Scientist: The target is a bacterial DUF4304 domain-containing protein. Its site combines strands, loops and a little helix, with charged side chains set among aromatic ones.

The target sequence: MQNVRTQLKEHLVPELRNLGFKGSFPHFRRLHEQRIHLLTFQFDKYGTGRFIIELAVAPRGPFTTSWGKEIAEGKLTAHDLNERQRLCAKEGSDHWFSVEPHINETVDEVLELLQTQGQKFLESKN

The starting minibinder: VSVDYRRYTDNELRRRADEFIRRPPSPEVAREFARVLAARAKRYDGDPNWDYFAEFFRRRYLA

A model of the two together, with the target as the first chain:
Amino acid sequence: MQNVRTQLKEHLVPELRNLGFKGSFPHFRRLHEQRIHLLTFQFDKYGTGRFIIELAVAPRGPFTTSWGKEIAEGKLTAHDLNERQRLCAKEGSDHWFSVEPHINETVDEVLELLQTQGQKFLESKN
Amino acid sequence: VSVDYRRYTDNELRRRADEFIRRPPSPEVAREFARVLAARAKRYDGDPNWDYFAEFFRRRYLA
């Protein structure tokens, strides 16, 4: 448990910040034109050291959730939206990333997927 | 009734939950849907969207 979050904060989060994402782990935001790109790390309930990354897009300005909560754009997370894209190395599967055995390989994979399938999703919502 | 909500993606479940809150289905369909939501929500840690939907349906149909 502790290891996966610490590894992500050390090795992956700096790369997200280089791509313009801001925020506090596990929730990140990047402003792009009239949209907010949202990225959230999701962990499993059993603490297996695996994670997923969910992307979402919202318009600039306050957002009202399905349960009626209004959230300022600076506080919005991908978990506040119904429509999300999970980064997935294999299409049609419930893919989970792991920080083992080598976090650097996982970081490279995530960044590649974010810049390909992730970017395609983020642009399709614009 | 041939709809198997266990086969819905996460997006499809969240969208249908939103619809069912606005236009409630039959109680029998709602109970089955509530069970599926409860099971799906157990996969994830700290997702308020799942917590809201699972609790909304549990309270109304499974309590």
């Amino acid at each position: 448990m502790q290891n996966v979050r610490t590894q992500l904060k050390e090795h992956l989060v700096p790369e997200l910040r280089n791509l313009g994402f801001k925020g506090s782990f596990p929730h990140f935001r990047r402003l792009h034109e009239q949209r907010i790109h949202l990225l959230t790390f999701q962990f499993d309930k059993y603490g297996t050291g695996r994670f997923i990354i969910e992307l979402a897009v919202a318009p600039r300005g306050p957002f009202t959730t399905s349960w009626g909560k209004e959230i300022a754009e600076g506080k919005l997370t991908a978990h506040d939206l119904n429509e999300r894209q999970r980064l997935c190395a294999k299409e049609g599967s419930d893919h989970w990333f792991s920080v083992e055995p080598h976090i650097n390989e996982t970081v490279d994979e995530v960044l590649e997927l974010l810049q390909t399938q992730g970017q395609k999703f983020l642009e399709s919502k614009n | 009734v041939s709809v198997d909500y266990r086969r819905y993606t996460d997006n499809e479940l969240r969208r249908r939950a939103d619809e069912f809150i606005r236009r409630p289905p039959s109680p029998e369909v709602a109970r089955e849907f509530a069970r599926v939501l409860a099971a799906r929500a157990k996969r994830y840690d700290g997702d308020p969207n799942w917590d809201y939907f699972a609790e909304f349906f549990r309270r109304r149909y499974l309590a």

Colleague: All effects on binding are estimated from modelled structures, and neither has been tested experimentally. The binder meets the site mainly through helix 1, helix 3 and the loop preceding helix 3. Each candidate is compared with the template, the best design so far. Swaps are always in the binder, and the residues they contact are the target's.

Scientist: What does Asp47His do? This loop aspartate rests against target His79 and forms a salt bridge with Arg84, close to the like-charged Glu54.

Colleague: It is predicted to be strongly deleterious, leaving no reliable binding pose. Losing the negative charge beside Arg84 probably costs more than any relief from Glu54 repulsion gains.

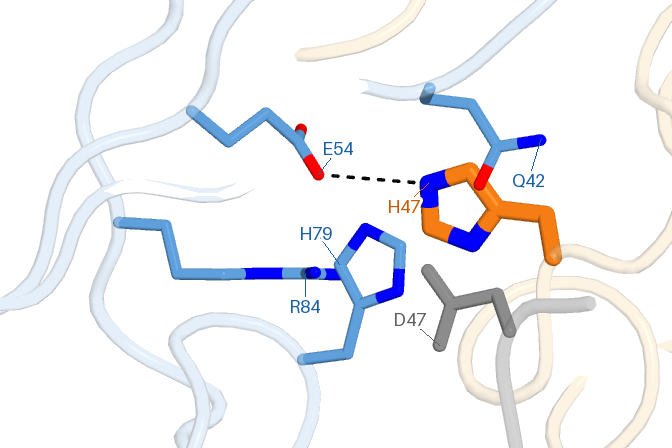
Asp47His near target Gln42, Glu54, His79 and Arg84, with the old side chain gray, the new one orange and target residues blue. These views use one predicted model apiece and draw its polar contacts as dashes; the description keeps to bonds found in a majority of the models.

Scientist: And Asp45Leu, in the same loop? The aspartate's backbone hydrogen-bonds to target Gln42.

Colleague: This candidate is predicted to bind better and becomes the template. Leu45 keeps that bond, touches target Met1 and adds a backbone-to-backbone hydrogen bond with Phe43, although binder Asn49 loses its bond to the Leu81 backbone. The gain may reflect better seating of the loop's backbone more than leucine's own contacts.

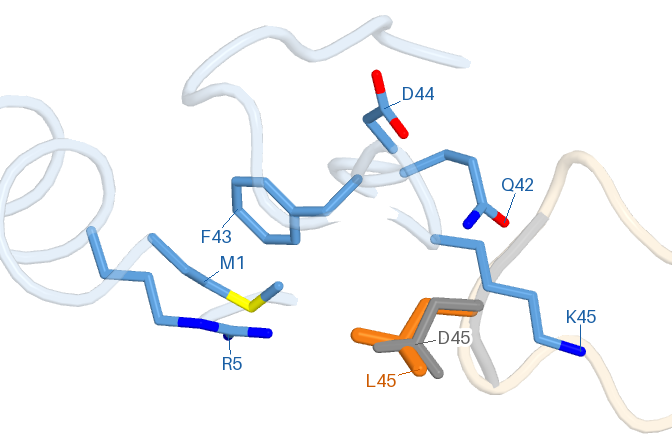
Asp45Leu beside target Met1, Gln42 and Phe43.

Scientist: What about Asp18Ala + Lys42Trp + Gly46Asp? Asp18 in helix 1 hydrogen-bonds to target Ser66, Lys42 in helix 2 grazes Lys45 and Tyr46, and the loop's Gly46 bonds to His79 through its backbone.

Colleague: The modelled interaction gets stronger, and all three swaps enter the template. Trp42 lies against target Tyr46 and hydrogen-bonds to it, Asp46 keeps the backbone bond, and Ala18 makes little contact. Elsewhere, binder Arg43 gains packing with Trp96, Leu45 with Phe43, and Asn49 recovers its Leu81 bond. Aromatic packing is a plausible contributor, but no swap can be credited alone.

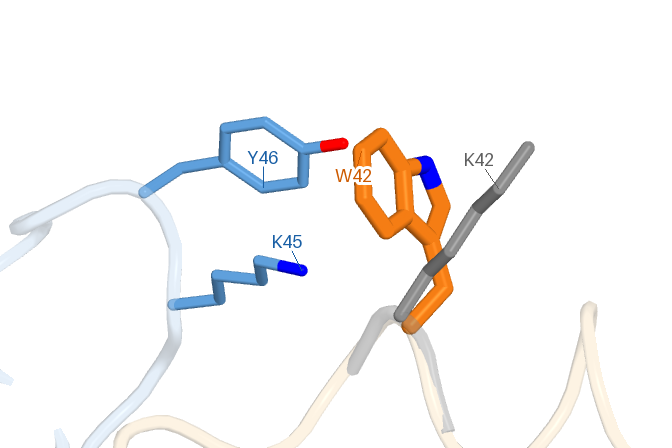
Lys42Trp beside target Lys45 and Tyr46.

Scientist: Arg15 in helix 1 forms a salt bridge with target Glu83. How does Arg15Lys fare?

Colleague: It is predicted to be neutral, so the template stays. Lys15 loses the bridge and only brushes target Asn82, suggesting that this charge pair contributes little.

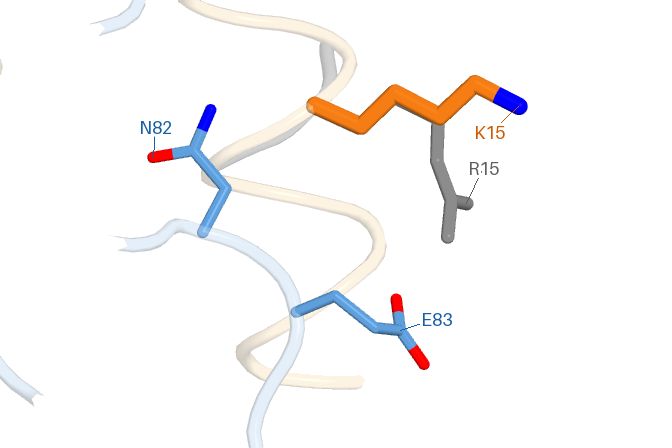
Arg15Lys near target Asn82 and Glu83.

Scientist: What happens with Asp47Pro, replacing the loop's contact with target His79 and Arg84?

Colleague: The candidate comes out far behind, with no dependable placement on the target. Proline may distort the loop, but like histidine it also removes the carboxylate facing Arg84, a likely shared cause.

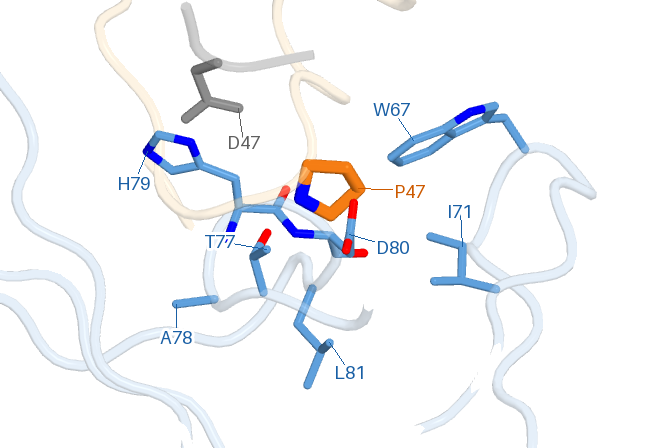
Asp47Pro overlaid on the template's pose, near target Trp67, His79, Asp80 and Leu81.

Scientist: Consider Glu19Gln + Leu45Glu + Ala54Ser. Glu19 in helix 1 and Ala54 in helix 3 have no lasting target contact. Leu45 lies against Phe43 and Lys45, with backbone bonds to Gln42 and Phe43.

Colleague: Predicted binding is about the same, and the swaps are not kept. Glu45 preserves those contacts and adds a salt bridge with target Arg5, while the other two remain unengaged. The bridge may merely repay the cost of drawing charged groups out of water.

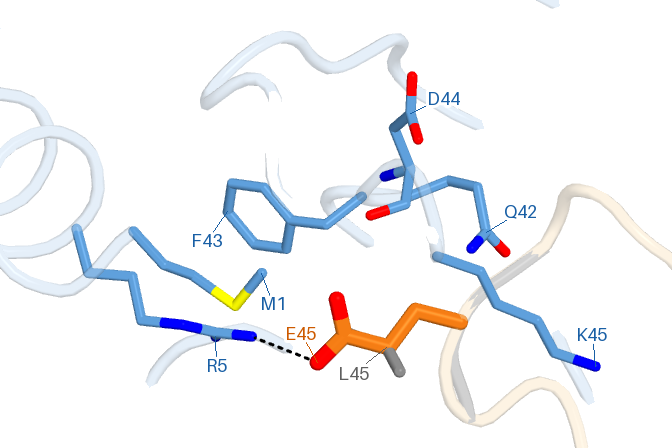
Leu45Glu among target Arg5, Gln42, Phe43 and Lys45.

Scientist: And Glu19Gln alone, at that noncontacting helix 1 position?

Colleague: It comes out level in the prediction, leaving the template unchanged. Gln19 finds no partner either. Binder Asn49 loses its bond to the target Leu81 backbone, which suggests that bond is dispensable.

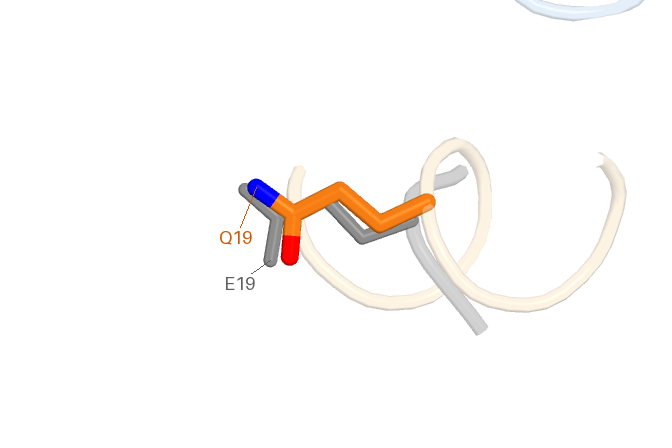
Glu19Gln, with no target residue close enough to draw.

Scientist: Phe53 in helix 3 sits against target Trp67. What does Phe53Thr do?

Colleague: It makes a much poorer predicted binder, whose pose is uncertain. Threonine probably cannot replace the broad ring surface against tryptophan, and its branched side chain is also less suited to a helix.

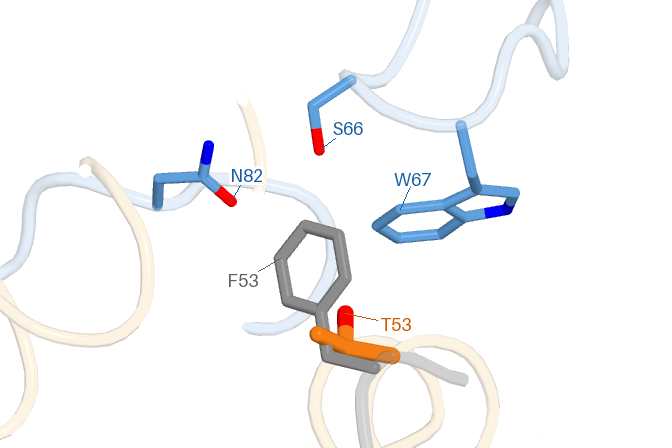
Phe53Thr near target Ser66, Trp67 and Asn82.

Scientist: How about Arg14Ser + Pro48Asp + Tyr52Met? Arg14 in helix 1 lies along target Asn82 and Arg84 and hydrogen-bonds to the Asn82 backbone. In helix 3, Pro48 touches His79 and Tyr52 touches Trp67.

Colleague: The modelled interaction gets far weaker, and no convincing complex emerges. Serine lacks arginine's reach and methionine lacks tyrosine's ring, but those possible costs cannot be separated from that of replacing proline.

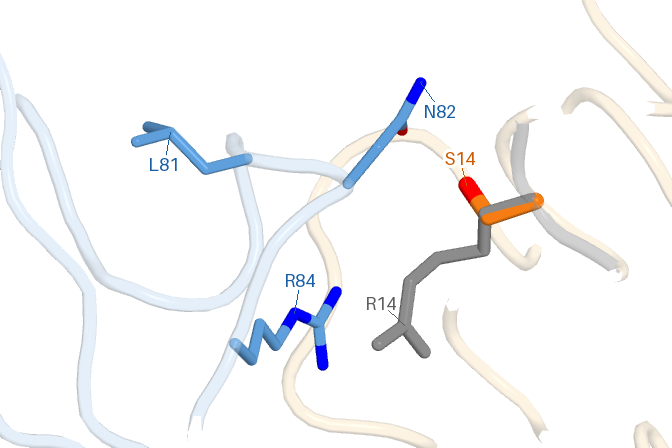
Arg14Ser overlaid on the template's pose, near target Leu81, Asn82 and Arg84.

Scientist: Take Leu45Asp + Asn49Gln + Arg59Lys. Leu45 contacts target Gln42, Phe43 and Lys45. In helix 3, Asn49 rests on Trp67 and hydrogen-bonds to Asn82 and the His79 and Leu81 backbones, while Arg59 has no steady partner.

Colleague: This candidate is predicted to bind far worse. Asp45 keeps the backbone bonds and bridges to target Arg5 but loses Phe43 packing, and Lys59 stays unengaged. Gln49 retains Trp67 and Asn82, but trades its bonds to the target backbone for one to Arg84. Its extra length may fit poorly, though that swap is not isolated.

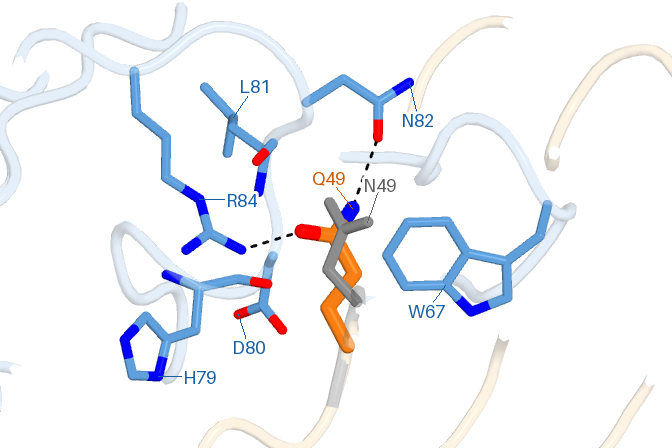
Asn49Gln among target Trp67, His79, Leu81, Asn82 and Arg84.

Scientist: What of Arg14Tyr, where the arginine meets target Asn82 and the like-charged Arg84?

Colleague: It is predicted to be highly deleterious, with no settled pose. Despite the nearby positive charge, arginine's flexible reach to the Asn82 backbone seems to supply something a rigid ring cannot.

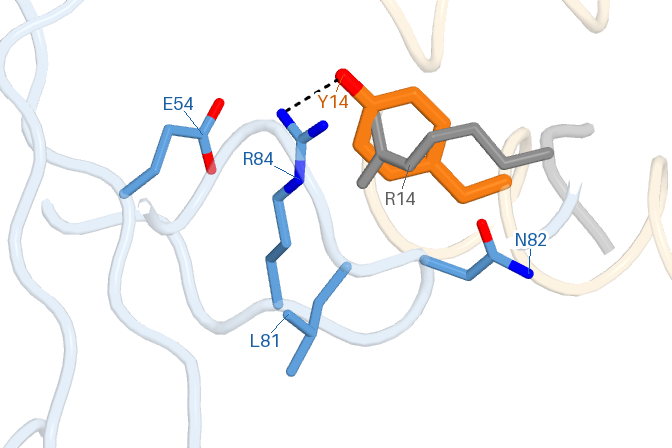
Arg14Tyr near target Glu54, Leu81, Asn82 and Arg84.

Scientist: And Tyr44Ile + Leu45Gln + Asp47Leu, all in the loop? Tyr44 nestles against target Gln42, Arg86 and Trp96, hydrogen-bonding to Arg86. Leu45 pairs with the Phe43 backbone, and Asp47 bridges to Arg84.

Colleague: The prediction puts it far behind, without a trustworthy pose. Losing Asp47 could suffice, judging by the single swaps there, so the cost of the other two is unclear.

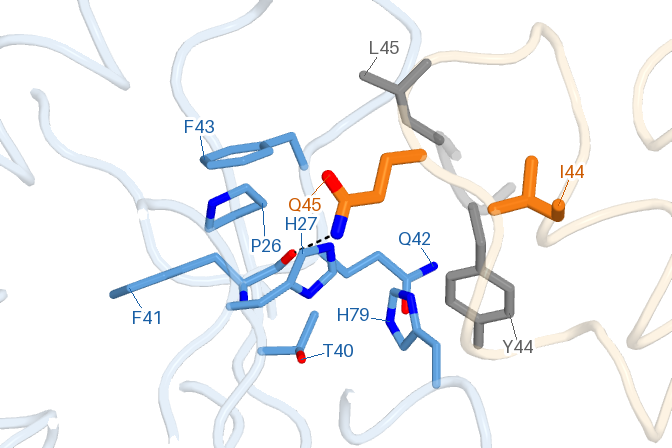
Tyr44Ile + Leu45Gln near target Phe41, Gln42, Phe43 and His79.

Scientist: What does Leu45Asp do alone? It restores the starting residue where leucine touches target Phe43 and Lys45.

Colleague: The modelled interaction is essentially unchanged, and the template keeps leucine. Asp45 loses the packing but holds the backbone bonds to Gln42 and Phe43, the latter absent at the start. Backbone pairing may therefore matter more than the side chain. This also points toward Asn49Gln as the likelier liability in the earlier combination.

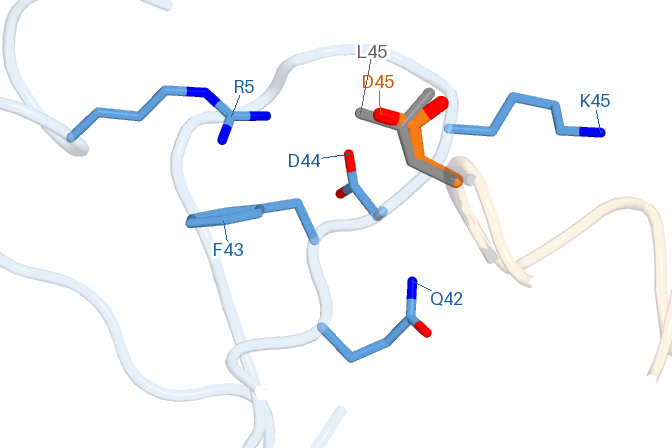
Leu45Asp beside target Arg5, Gln42, Phe43 and Lys45.

Scientist: How does Arg14Tyr + Tyr44Met + Pro48Lys compare? Arg14 contacts target Asn82 and Arg84, Tyr44 contacts Gln42, Arg86 and Trp96, and Pro48 contacts His79.

Colleague: It is a far poorer predicted binder and cannot be placed reliably. Arg14Tyr had that effect by itself, so this says little about the other swaps.

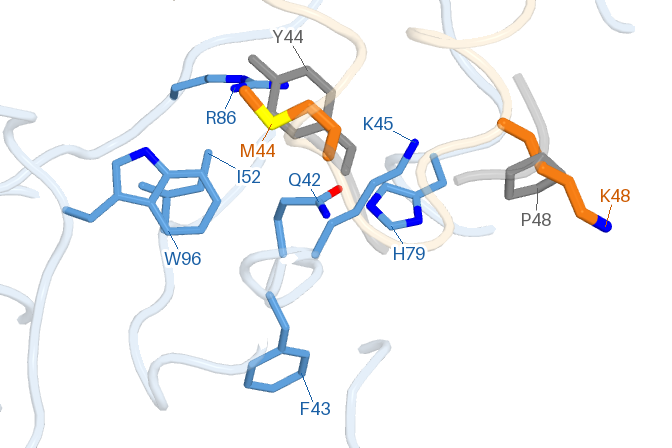
Tyr44Met + Pro48Lys near target Gln42, His79, Arg86 and Trp96.

Scientist: And Asn11Glu + Arg14Val + Pro48Gln? Asn11 in helix 1 touches target Glu83 and Arg84 and hydrogen-bonds to the Arg84 backbone. Arg14 bonds to the Asn82 backbone, and Pro48 meets His79.

Colleague: Predicted binding gets much worse, and the pose is unresolved. Valine's side chain cannot hydrogen-bond, and glutamate might be repelled by target Glu83. Either could loosen helix 1, but their shares are unknown.

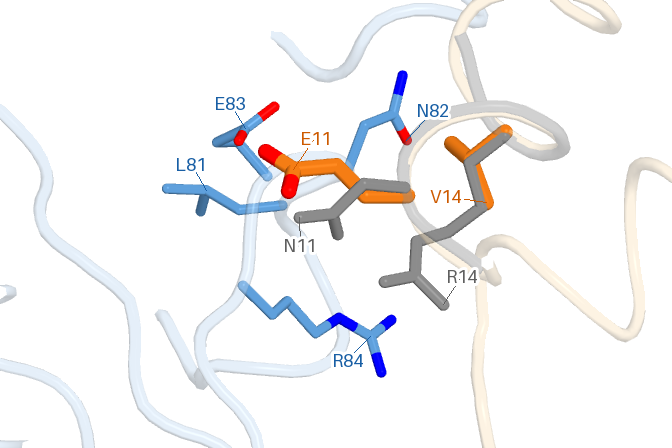
Asn11Glu + Arg14Val overlaid on the template's pose, near target Asn82, Glu83 and Arg84.

Scientist: What about Thr9Ser + Pro48Ile + Arg59Lys? Pro48 leans on target His79, while Thr9, just before helix 1, and Arg59 make no lasting contact.

Colleague: The combination is predicted to be beneficial and becomes the template. Ile48 only skims target His79 and Asp80, and Ser9 and Lys59 remain unengaged. Binder Arg43 gains a salt bridge with Asp44 and packing against Asp44 and Tyr46, while Asn49 loses its Leu81 bond. The loop may settle differently, but the swapped residues' own contacts do not explain the gain.

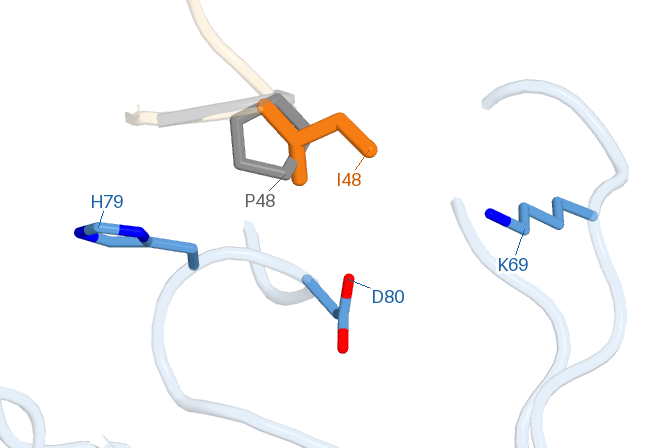
Pro48Ile near target Lys69, His79 and Asp80.

Scientist: Binder Asn49 now touches Trp67 and hydrogen-bonds to Asn82 and the His79 backbone. What follows from Asn49Asp?

Colleague: The modelled interaction gets drastically weaker, with no clear pose. Aspartate is similar in size, but its side chain cannot donate a hydrogen bond to a backbone carbonyl. Together with the glutamine candidate, this suggests the position needs a donor of just the right length.

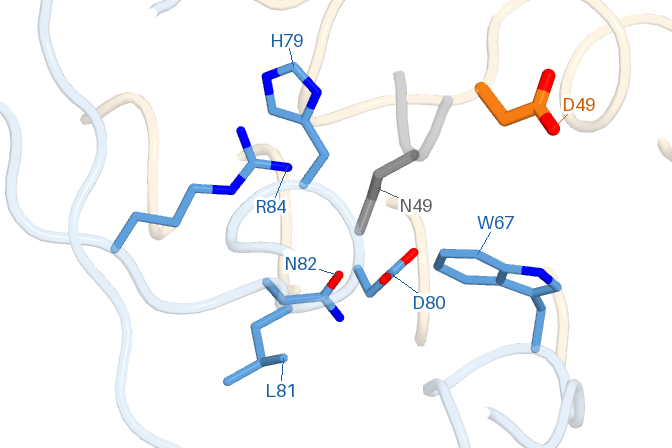
Asn49Asp overlaid on the template's pose, among target Trp67, His79, Leu81 and Asn82.

Scientist: Consider Asp10Asn + Leu45Phe + Asp47Phe. Asp10 in helix 1 forms a salt bridge with target Arg86, Leu45 lies against Phe43 and Lys45, and Asp47 bridges to Arg84.

Colleague: It falls far behind in the prediction and lacks a credible pose. Both target arginines lose their acidic partners, a likely cause, though Asp10's own importance is not isolated.

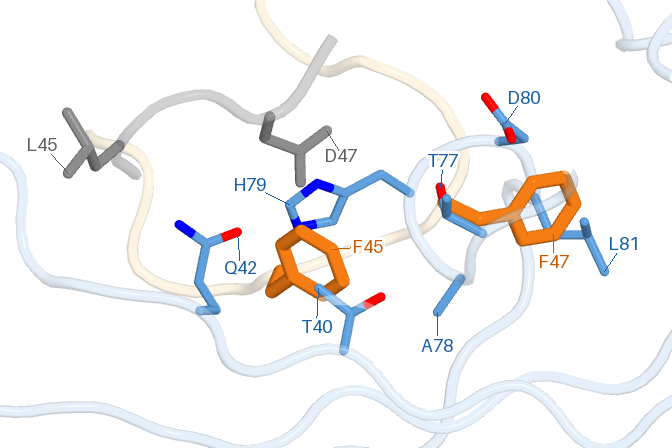
Leu45Phe + Asp47Phe overlaid on the template's pose, near target Thr40, Gln42, His79 and Leu81.

Scientist: How does Arg15Asp + Tyr44His + Tyr52Gln fare? Arg15 now just grazes target Asn82, Tyr44 sits against Gln42, Arg86 and Trp96, and Tyr52 against Trp67.

Colleague: It is predicted to bind much worse, with no well-defined arrangement. Replacing both tyrosines may strip away packing against the target's tryptophans, and Asp15 might repel Glu83, but the effects cannot be separated.

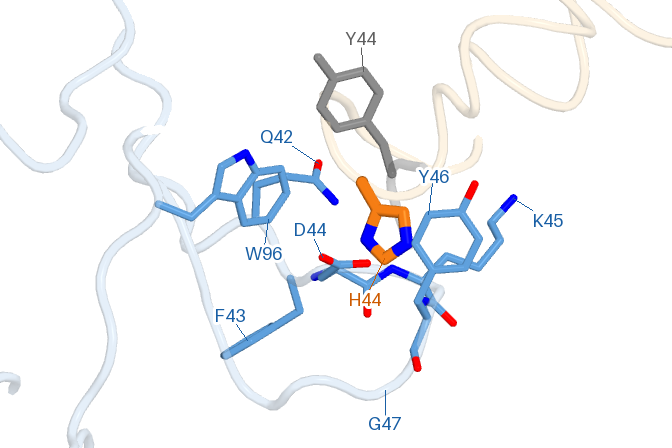
Tyr44His overlaid on the template's pose, near target Gln42, Phe43 and Trp96.

Scientist: Which design is best overall?

Colleague: The template carrying Thr9Ser + Asp18Ala + Lys42Trp + Asp45Leu + Gly46Asp + Pro48Ile + Arg59Lys. It is a far better predicted binder than the start, with a confidently modelled interface.

Its sequence: VSVDYRRYSDNELRRRAAEFIRRPPSPEVAREFARVLAARAWRYLDDINWDYFAEFFRKRYLA

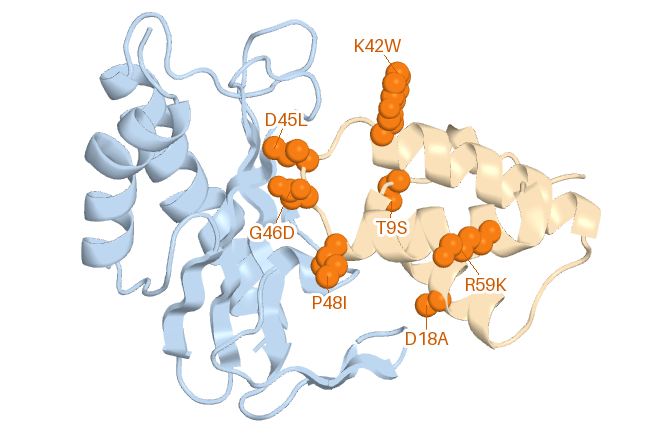
The final complex, with the target pale blue, the binder pale orange and side chains that differ from the start as orange spheres.

Scientist: So what does this target want from a binder?

Colleague: The predictions most clearly favor four binder residues: a negatively charged Asp47 facing target Arg84, a short amide at Asn49 bonding to Asn82 and the His79 backbone, a long donor at Arg14 reaching the Asn82 backbone, and an aromatic Phe53 against Trp67.

With evidence only from combined swaps, they also favor keeping Asp10 opposite target Arg86, Asn11 on the Arg84 backbone, Tyr44 against Arg86 and Trp96, Tyr52 against Trp67, and Trp42 against Tyr46. In the best model, the binder's loop pairs its backbone with target Phe43 and Lys45, and its Arg43 bridges to Asp44 and Asp94.

There is room to vary binder positions 15 and 19 conservatively, and position 45 accepts leucine, glutamate or aspartate once its backbone is paired. The predictions argue against removing the charge at 47, lengthening or charging the amide at 49, replacing the arginine at 14, or trading the ring at 53 for a small polar side chain.